Reworking a small binder against an arginine-rich edge of a DJ-1/PfpI family protein

The target is a DJ-1/PfpI family protein from Alphaproteobacteria, and the site poses a mixed chemical problem. An exposed strand offers backbone groups and nonpolar side chains to a partner strand. Beside it runs a loop crowded with arginine and lysine but interrupted by a phenylalanine, and a lone glutamate sits nearby on a helix. A binder must therefore pair with the strand, cover greasy patches and answer a good deal of positive charge. Structures and outcomes alike are computed here; nothing has been measured.

The target sequence is: MNRFARKRQPIIGRVAAITAQNFNADEFVRATRPLEQKGFSVSVVSNTSGMLTGRTEAGQDVNFVPASTIGDMEFDGYCALILPGNSHGMGESTQTAIEKFLSDGKPIIAMMGDVPMLAEAANSPDVSDAGVAISMNGKVFAARGESDSEEAIEVFAQVLAA

The binder, a minibinder of 72 residues, starts as: MIRRIYYMGVLVEVDLAEVEIKKDRVIVYPYRNEVSVIIYEDGDVEAIDEELGEEVELDELEEYDIRVYELN

In the starting model, the binder's first strand lies along the target's strand. Binder Tyr6 forms backbone hydrogen bonds with target Asn63 and Val65, while its side chain rests against Phe28, Val44 and Phe64 and hydrogen-bonds to Glu36. Binder Arg4 pairs with Asn63 through the backbone and covers Gln60 and Val62. Binder Tyr7, Ile21 and Val26 lean on target Val65. On the basic side, binder Glu70 forms a salt bridge with target Arg6, and the backbones of binder Met8 and Asp42 hydrogen-bond to Arg8. Each step below is compared with the current lead, the best design reached so far.

The first step combines three swaps: Y7W on strand 1, A47R on strand 6 and L58Y on helix 1. Their combined effect on the binder's hold on the target is predicted to be looser, so the starting design remains the current lead. Before the change, Tyr7 covers target Val65, Ala47 has no lasting contact, and Leu58 only grazes Ala5 and Arg6. The model places none of the three new side chains reliably. All are larger than the ones they replace, so crowding is a possible cause, but the step cannot say which swap does the harm.

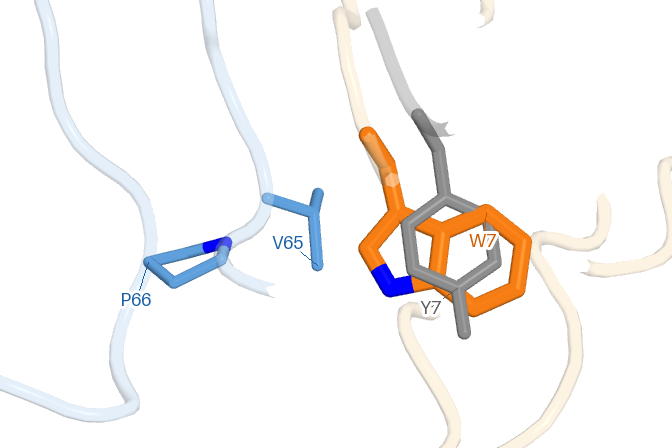
Close-up of Y7W laid onto the earlier design's pose, with the old side chain in gray, the new one in orange and target residues Val65 and Pro66 in blue. The close-ups each come from a single predicted structure, whose polar contacts are dashed; some don't hold up in repeat predictions, and the text doesn't count them.

The second step joins E46R on strand 6 with E70F on strand 8. By the model's reckoning, this variant is a stronger binder than the running best, and it becomes the current lead. Glu46 only brushes target Phe4, and Arg46 makes no steady contact at all. At position 70 the salt bridge with target Arg6 disappears, and Phe70 lies against both Arg6 and Arg8 instead. An aromatic ring can rest favorably on arginine side chains, which may outweigh the lost charge pair, though the two swaps are not tested apart.

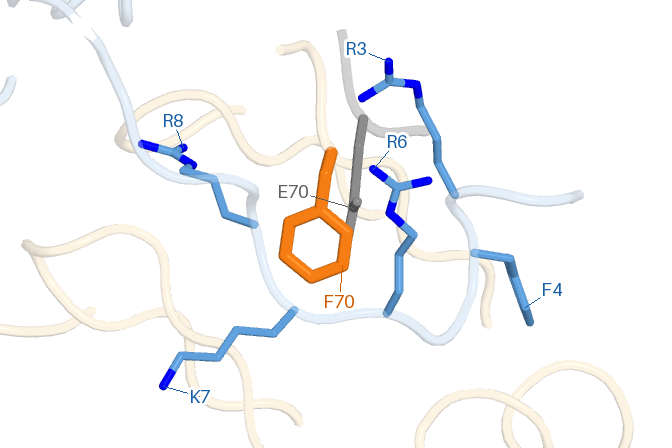
Close-up of E70F with target residues Arg3, Phe4, Arg6, Lys7 and Arg8.

The third step brings together G9K and D42Y, both in loops, and E62D on helix 1. Adding them to the binder should make binding much weaker, and the lead is unchanged. In the lead, the backbone of Gly9 hydrogen-bonds to target Arg8, Asp42 sits at the edge of the same arginine, and Glu62 rests on Phe4. None of the replacements is placed with confidence. One likely problem is charge: Lys9 brings a positive group towards Arg8 while Tyr42 removes a negative one.

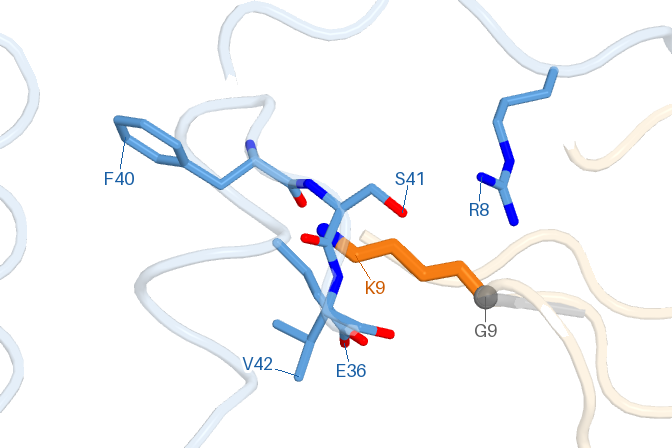
Close-up of G9K laid onto the earlier design's pose, with target residues Arg8, Glu36, Phe40, Ser41 and Val42.

The fourth step is a single swap, M8E, in the loop after strand 1. The Glu8 form of the binder is predicted to grip the target far more tightly, and it becomes the current lead. Met8 offers a backbone hydrogen bond to target Arg8 and rests on Ala67. Glu8 keeps that backbone bond, forms a salt bridge with Arg14, and both hydrogen-bonds to and lies against Ser43. A negative side chain beside an arginine is the plain explanation, and here the gain belongs to one swap.

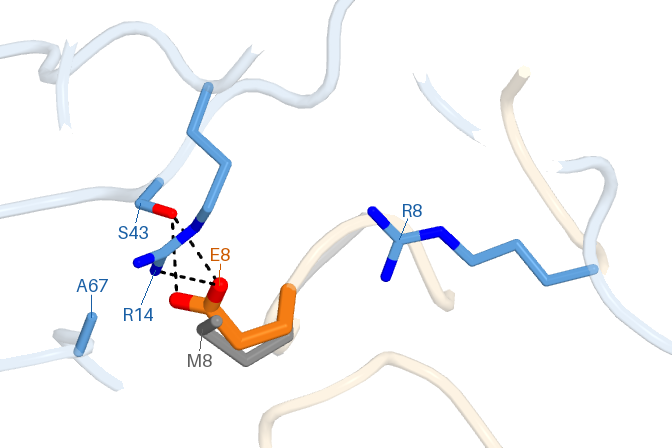
Close-up of M8E with target residues Arg8, Arg14, Ser43 and Ala67.

The fifth step makes three swaps: E8S, D59Y on helix 1 and L71Y in the final loop. Together they are expected to weaken binding greatly, so the Glu8 design stays in the lead. Ser8 keeps no steady contact, losing everything Glu8 holds at Arg8, Arg14 and Ser43. Tyr59 loses the slight touch that Asp59 has on target Phe4. Tyr71 does settle against Glu36, where Leu71 only skims it, and Tyr6 regains its hydrogen bond to Glu36. The loss of negative charge near Arg14 probably matters, although the step does not isolate it.

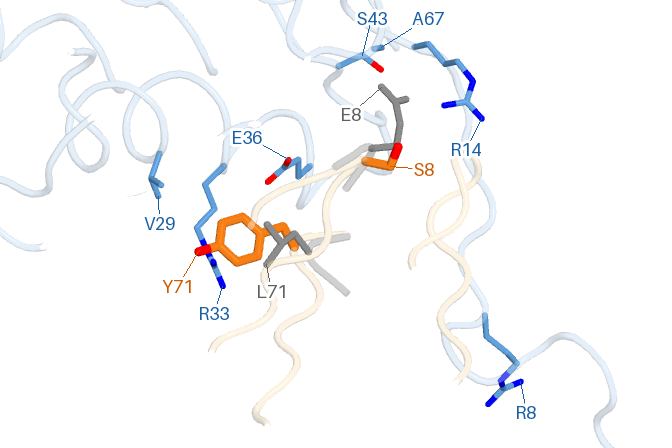
Close-up of E8S and L71Y with target residues Arg8, Arg14, Val29, Arg33, Glu36, Ser43 and Ala67.

The sixth step is E8R alone. The effect on the binder's hold on the target is predicted to be much looser, and the lead does not change. Arg8 of the binder gives up the salt bridge with target Arg14 and the contacts with Ser43, and rests on Ala67 instead. It now sits close to Arg14 with the same charge, so repulsion is the likely reason.

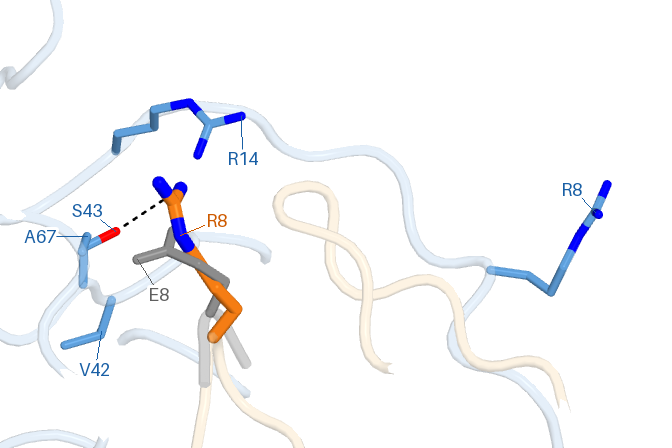
Close-up of E8R with target residues Arg8, Arg14, Val42, Ser43 and Ala67.

The seventh step pairs R67E on strand 8 with N72D at the end of the chain. By the model's reckoning, the variant is a weaker binder than the running best, which stays in place. Arg67 has no lasting contact, and Glu67 gains only a light one with target Arg3. Asn72 rests on Glu36, whereas Asp72 merely skirts Gln9, Glu36 and Gln37. The whole pose also shifts. Asp72 puts a negative charge near the negative Glu36, which may contribute, but the swaps are not separated.

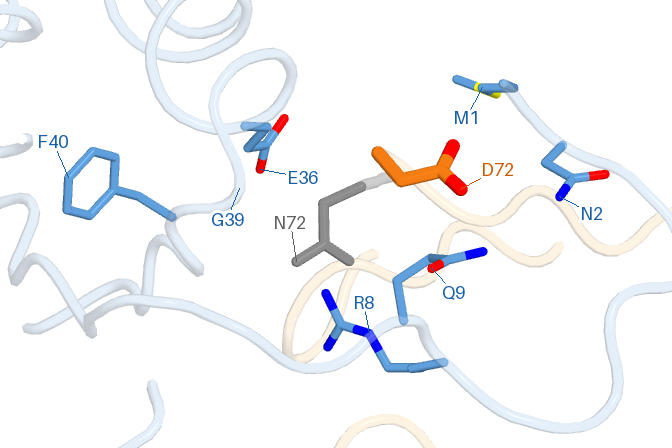
Close-up of N72D with target residues Met1, Asn2, Arg8, Gln9, Glu36, Gly39 and Phe40.

The eighth step combines E8Y with N72R. Adding both to the binder should make binding much weaker, and the lead holds. Arg72 forms a salt bridge with target Glu36 and lies against Ile11, Glu36 and Gly39. Tyr8, however, keeps only a contact with Ala67, and the pose shifts, with Phe70 leaving Arg6. Tyrosine has no negative charge to offer Arg14, and the new salt bridge evidently does not make up the overall loss.

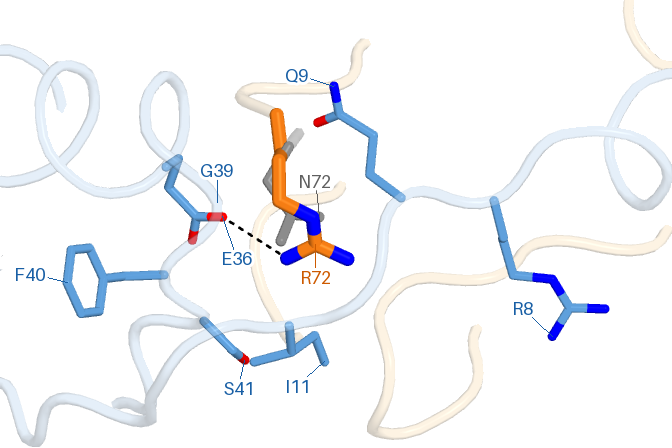
Close-up of N72R with target residues Arg8, Gln9, Ile11, Glu36, Gly39, Phe40 and Ser41.

The ninth step joins E8D with D44N on strand 6. This form of the binder is predicted to grip the target less tightly, so the lead is kept. Asp8 preserves the backbone bond to target Arg8, the salt bridge with Arg14 and the hydrogen bond to Ser43, but no longer lies against Ser43. Asn44 only grazes Lys7, where Asp44 forms a salt bridge. Aspartate is shorter than glutamate, which may explain the reduced contact at Ser43; how much each swap costs remains open.

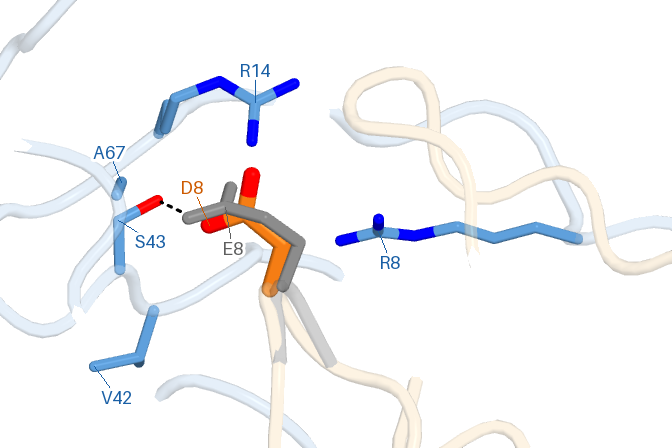
Close-up of E8D with target residues Arg8, Arg14, Val42, Ser43 and Ala67.

The tenth step makes I5V on strand 1 and E57P in the loop before helix 1. The pair is expected to improve binding, and it becomes the current lead. Ile5 rests on target Asn63, while Val5 touches Asn63 and Val65 only lightly. Glu57 has no steady contact, but Pro57 lies against Arg3 and Phe4, and neighboring Leu58 now pairs with Arg3 through the backbone and covers Phe4. Nonpolar proline is a more natural neighbor for Phe4 than charged glutamate, though the gain cannot be assigned to it alone.

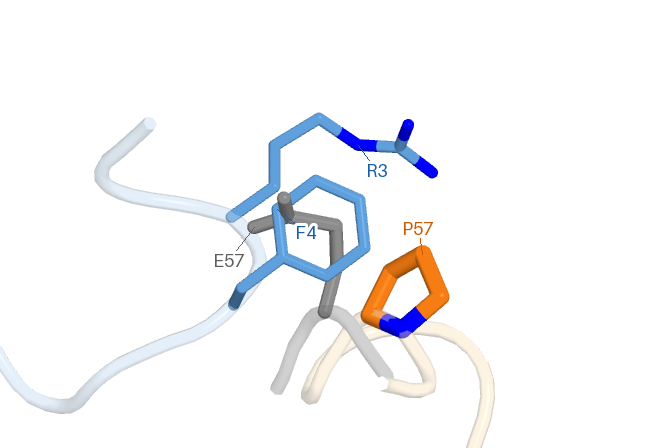
Close-up of E57P with target residues Arg3 and Phe4.

The eleventh step combines R3L, in the loop before strand 1, with F70Y. The effect on the binder's hold on the target is predicted to be much looser, and the lead is retained. Arg3 of the binder lightly touches target Asp61 and Asn63; Leu3 reaches only Asn63. Tyr70 moves from Arg6 to Arg8, and the pose shifts, losing contacts at Met51, Gly50 and Ala5. Leucine removes a positive charge near Asp61, one possible cause among several.

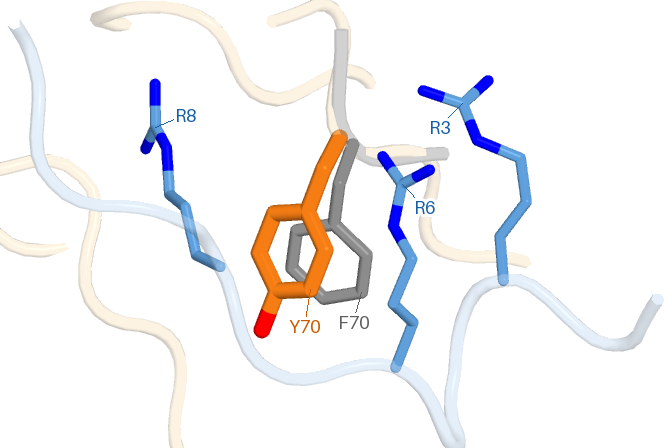
Close-up of F70Y with target residues Arg3, Arg6 and Arg8.

The twelfth step pairs V5S with L58E. By the model's reckoning, the result is a far weaker binder than the running best, which remains. Ser5 has only a faint contact with target Asn63. Leu58 covers Phe4, Ala5 and Arg6 and bonds to Arg3 through the backbone, while Glu58 keeps only Phe4. Exchanging a nonpolar side chain for a charged one probably suits Phe4 and Ala5 poorly, but Ser5 may share the blame.

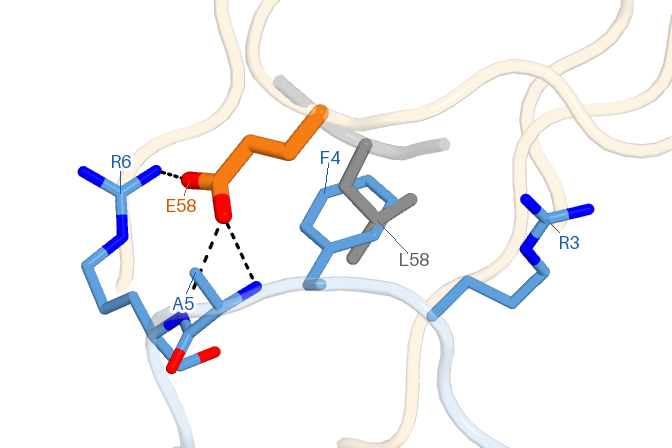
Close-up of L58E with target residues Arg3, Phe4, Ala5 and Arg6.

The thirteenth step is R46L alone. Adding it to the binder should make binding no different, to within the model's resolution, and the lead is not replaced. Arg46 rests on target Ala5, and Leu46 has no steady contact. Elsewhere, Arg4 gains contacts with Gln60 and the backbone of Asp61, while Leu58 loses those with Arg3 and Phe4. These changes may roughly cancel.

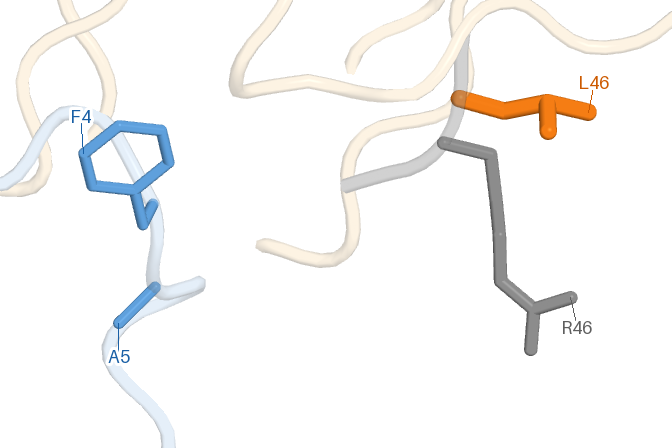
Close-up of R46L with target residues Phe4 and Ala5.

The fourteenth step is D42I alone. The Ile42 form of the binder is predicted to grip the target far less tightly, and the lead stands. The backbone of Asp42 hydrogen-bonds to target Arg8, but Ile42 is not placed reliably. Because that bond comes from the backbone, its loss does not follow simply from the new side chain. Removing a negative charge beside Arg8 is a plausible cause.

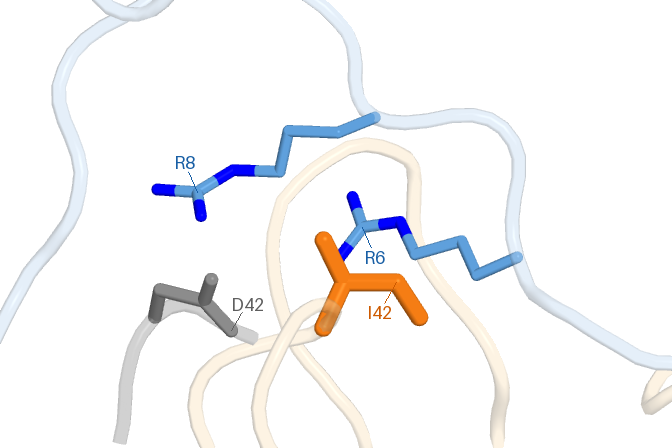
Close-up of D42I laid onto the earlier design's pose, with target residues Arg6 and Arg8.

The fifteenth step makes P57E and F70D together. They are expected to weaken binding greatly, so neither is carried forward. Glu57 loses the contacts that Pro57 has with target Arg3 and Phe4. Asp70 forms salt bridges with Arg6 and Arg8, yet this does not rescue the variant. The lost nonpolar cover over Phe4 may weigh more than the added charge pairing, though the swaps come as a pair.

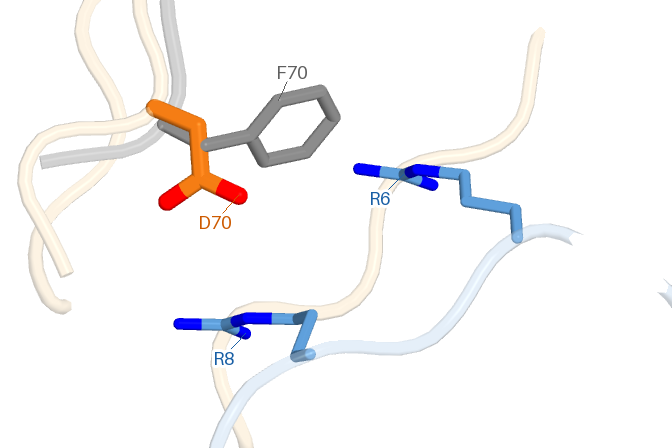
Close-up of F70D with target residues Arg6 and Arg8.

The sixteenth step is V19L on strand 3. The effect on the binder's hold on the target is predicted to be much looser, and the lead keeps Val19. Both side chains rest on target Met51, and Ile21 even joins them, while Arg4 loses its backbone bond to Asn63. Leucine's extra bulk may disturb the fit, but the contacts do not account for so large a drop.

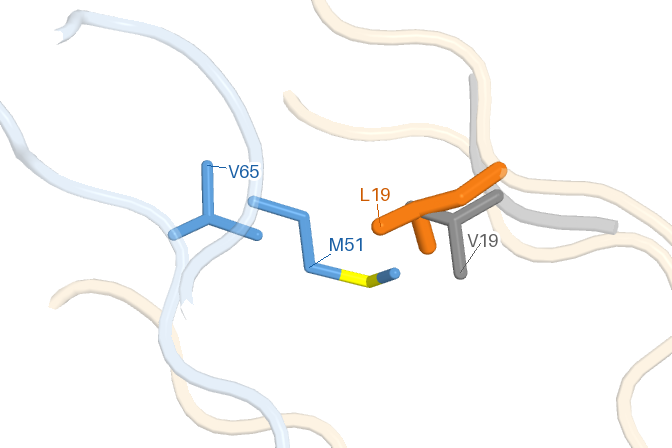
Close-up of V19L with target residues Met51 and Val65.

The seventeenth step combines Y6E with E8Y. By the model's reckoning, this is a far weaker binder than the running best, which is unchanged. Tyr6 lies against target Val44 and Phe64, hydrogen-bonds to the backbone of Val42 and pairs with Asn63 and Val65 through its own backbone. Glu8 holds Arg14 and Ser43. Neither replacement is placed with confidence. A charged glutamate is a poor match for the nonpolar surface under Tyr6, though the shared step leaves its cost uncertain.

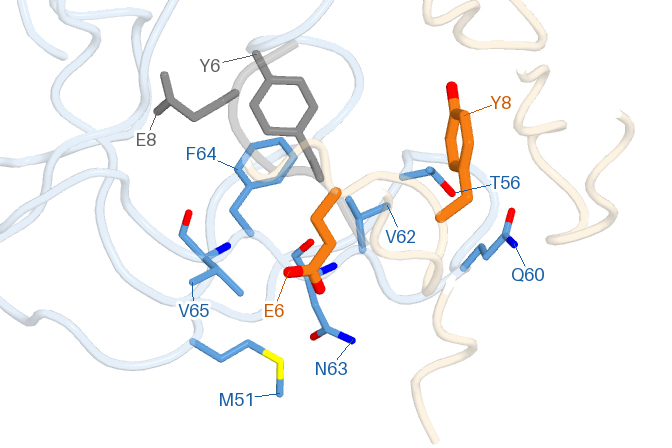
Close-up of Y6E and E8Y with target residues Met51, Thr56, Gln60, Val62, Asn63, Phe64 and Val65.

The eighteenth step joins D44E with E55F on strand 7. Adding them to the binder should make binding much weaker, and both are dropped. Asp44 lightly touches target Ala5 and Arg6, and Glu55 rests on Phe4. The model gives no dependable position for either new side chain. Phenylalanine might seem a good partner for Phe4, so the contacts do not explain this result.

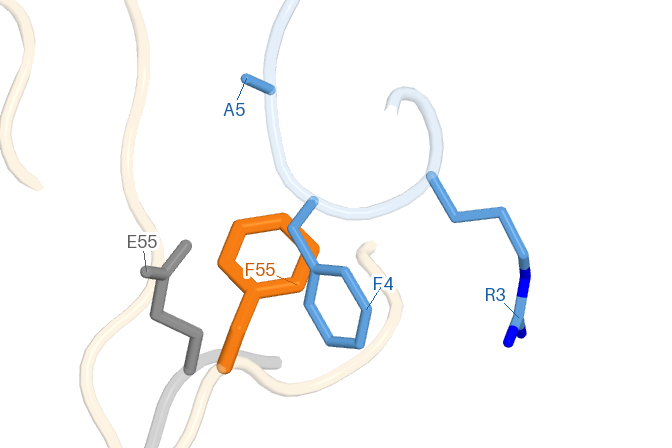
Close-up of E55F laid onto the earlier design's pose, with target residues Arg3, Phe4 and Ala5.

The nineteenth step makes three swaps: D44S, E55Y and L71A. This form of the binder is predicted to grip the target more tightly, and it becomes the current lead. Ser44 rests on target Lys7, Tyr55 lies on Phe4 as Glu55 does, and Ala71 sits against Glu36, which Leu71 only skims. Ile2 also gains contacts with Met51 and Asn63. Tyr55 offers Phe4 an aromatic partner, which may help, but the credit belongs to the three swaps jointly.

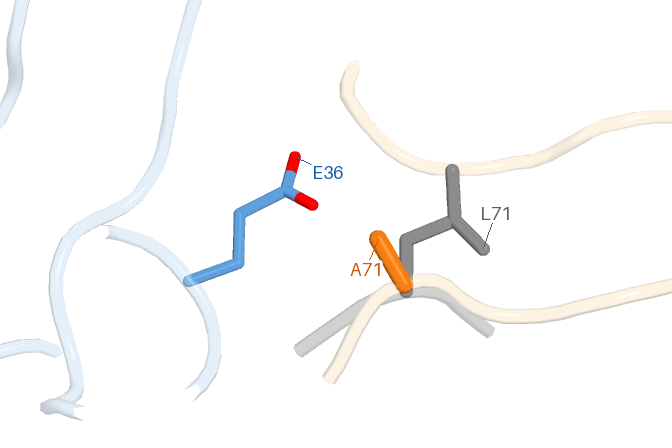
Close-up of L71A with target residue Glu36.

This last lead is the best design overall, and it is predicted to bind far better than the starting one. It carries I5V, M8E, D44S, E46R, E55Y, E57P, E70F and L71A.

The final binder sequence is: MIRRVYYEGVLVEVDLAEVEIKKDRVIVYPYRNEVSVIIYEDGSVRAIDEELGEYVPLDELEEYDIRVYFAN

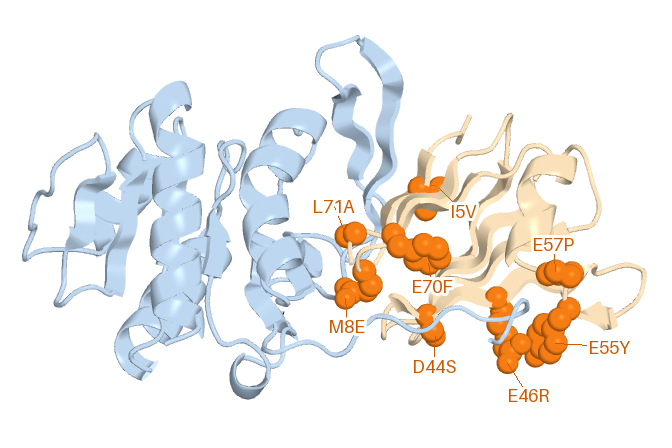
The whole final complex, with the target in pale blue, the binder in pale orange and the side chains that differ from the start shown as orange spheres.

What the predictions favor at this target is, first, a glutamate at binder position 8. It reaches target Arg14 and Ser43, and its gain over methionine is isolated. Arginine there is much worse on its own; serine and tyrosine also fare badly, and aspartate less so, but always in company with other swaps. Position 42 favors aspartate near target Arg8: isoleucine alone is costly, and tyrosine fails within a group.

Along the paired strand, the predictions favor keeping Tyr6, whose ring covers Phe28 and Phe64 and whose backbone pairs with Asn63 and Val65. Arg4 adds backbone pairing and cover for Gln60 and Val62. Position 19 favors valine over the larger leucine, for reasons the contacts leave unclear.

Around target Phe4, the favored surface is largely nonpolar or aromatic, with Pro57, Leu58 and Tyr55 together. The evidence is joint, and the failure of Phe55 alongside Glu44 warns against treating any aromatic group as sufficient. At position 70, phenylalanine against the arginines appears in the successful combination, whereas tyrosine and aspartate appear in poor ones. A salt bridge there is thus no guarantee of a better binder. Position 46 is more forgiving, since arginine and leucine come out alike.

The main things to avoid are positive charge facing Arg14, loss of the acidic residue beside Arg8 and, more tentatively, charged side chains in place of the nonpolar cover over Phe4. Near Glu36, small Ala71 and neutral Asn72 belong to the best design, but no swap at either position is tested alone, so that preference remains provisional.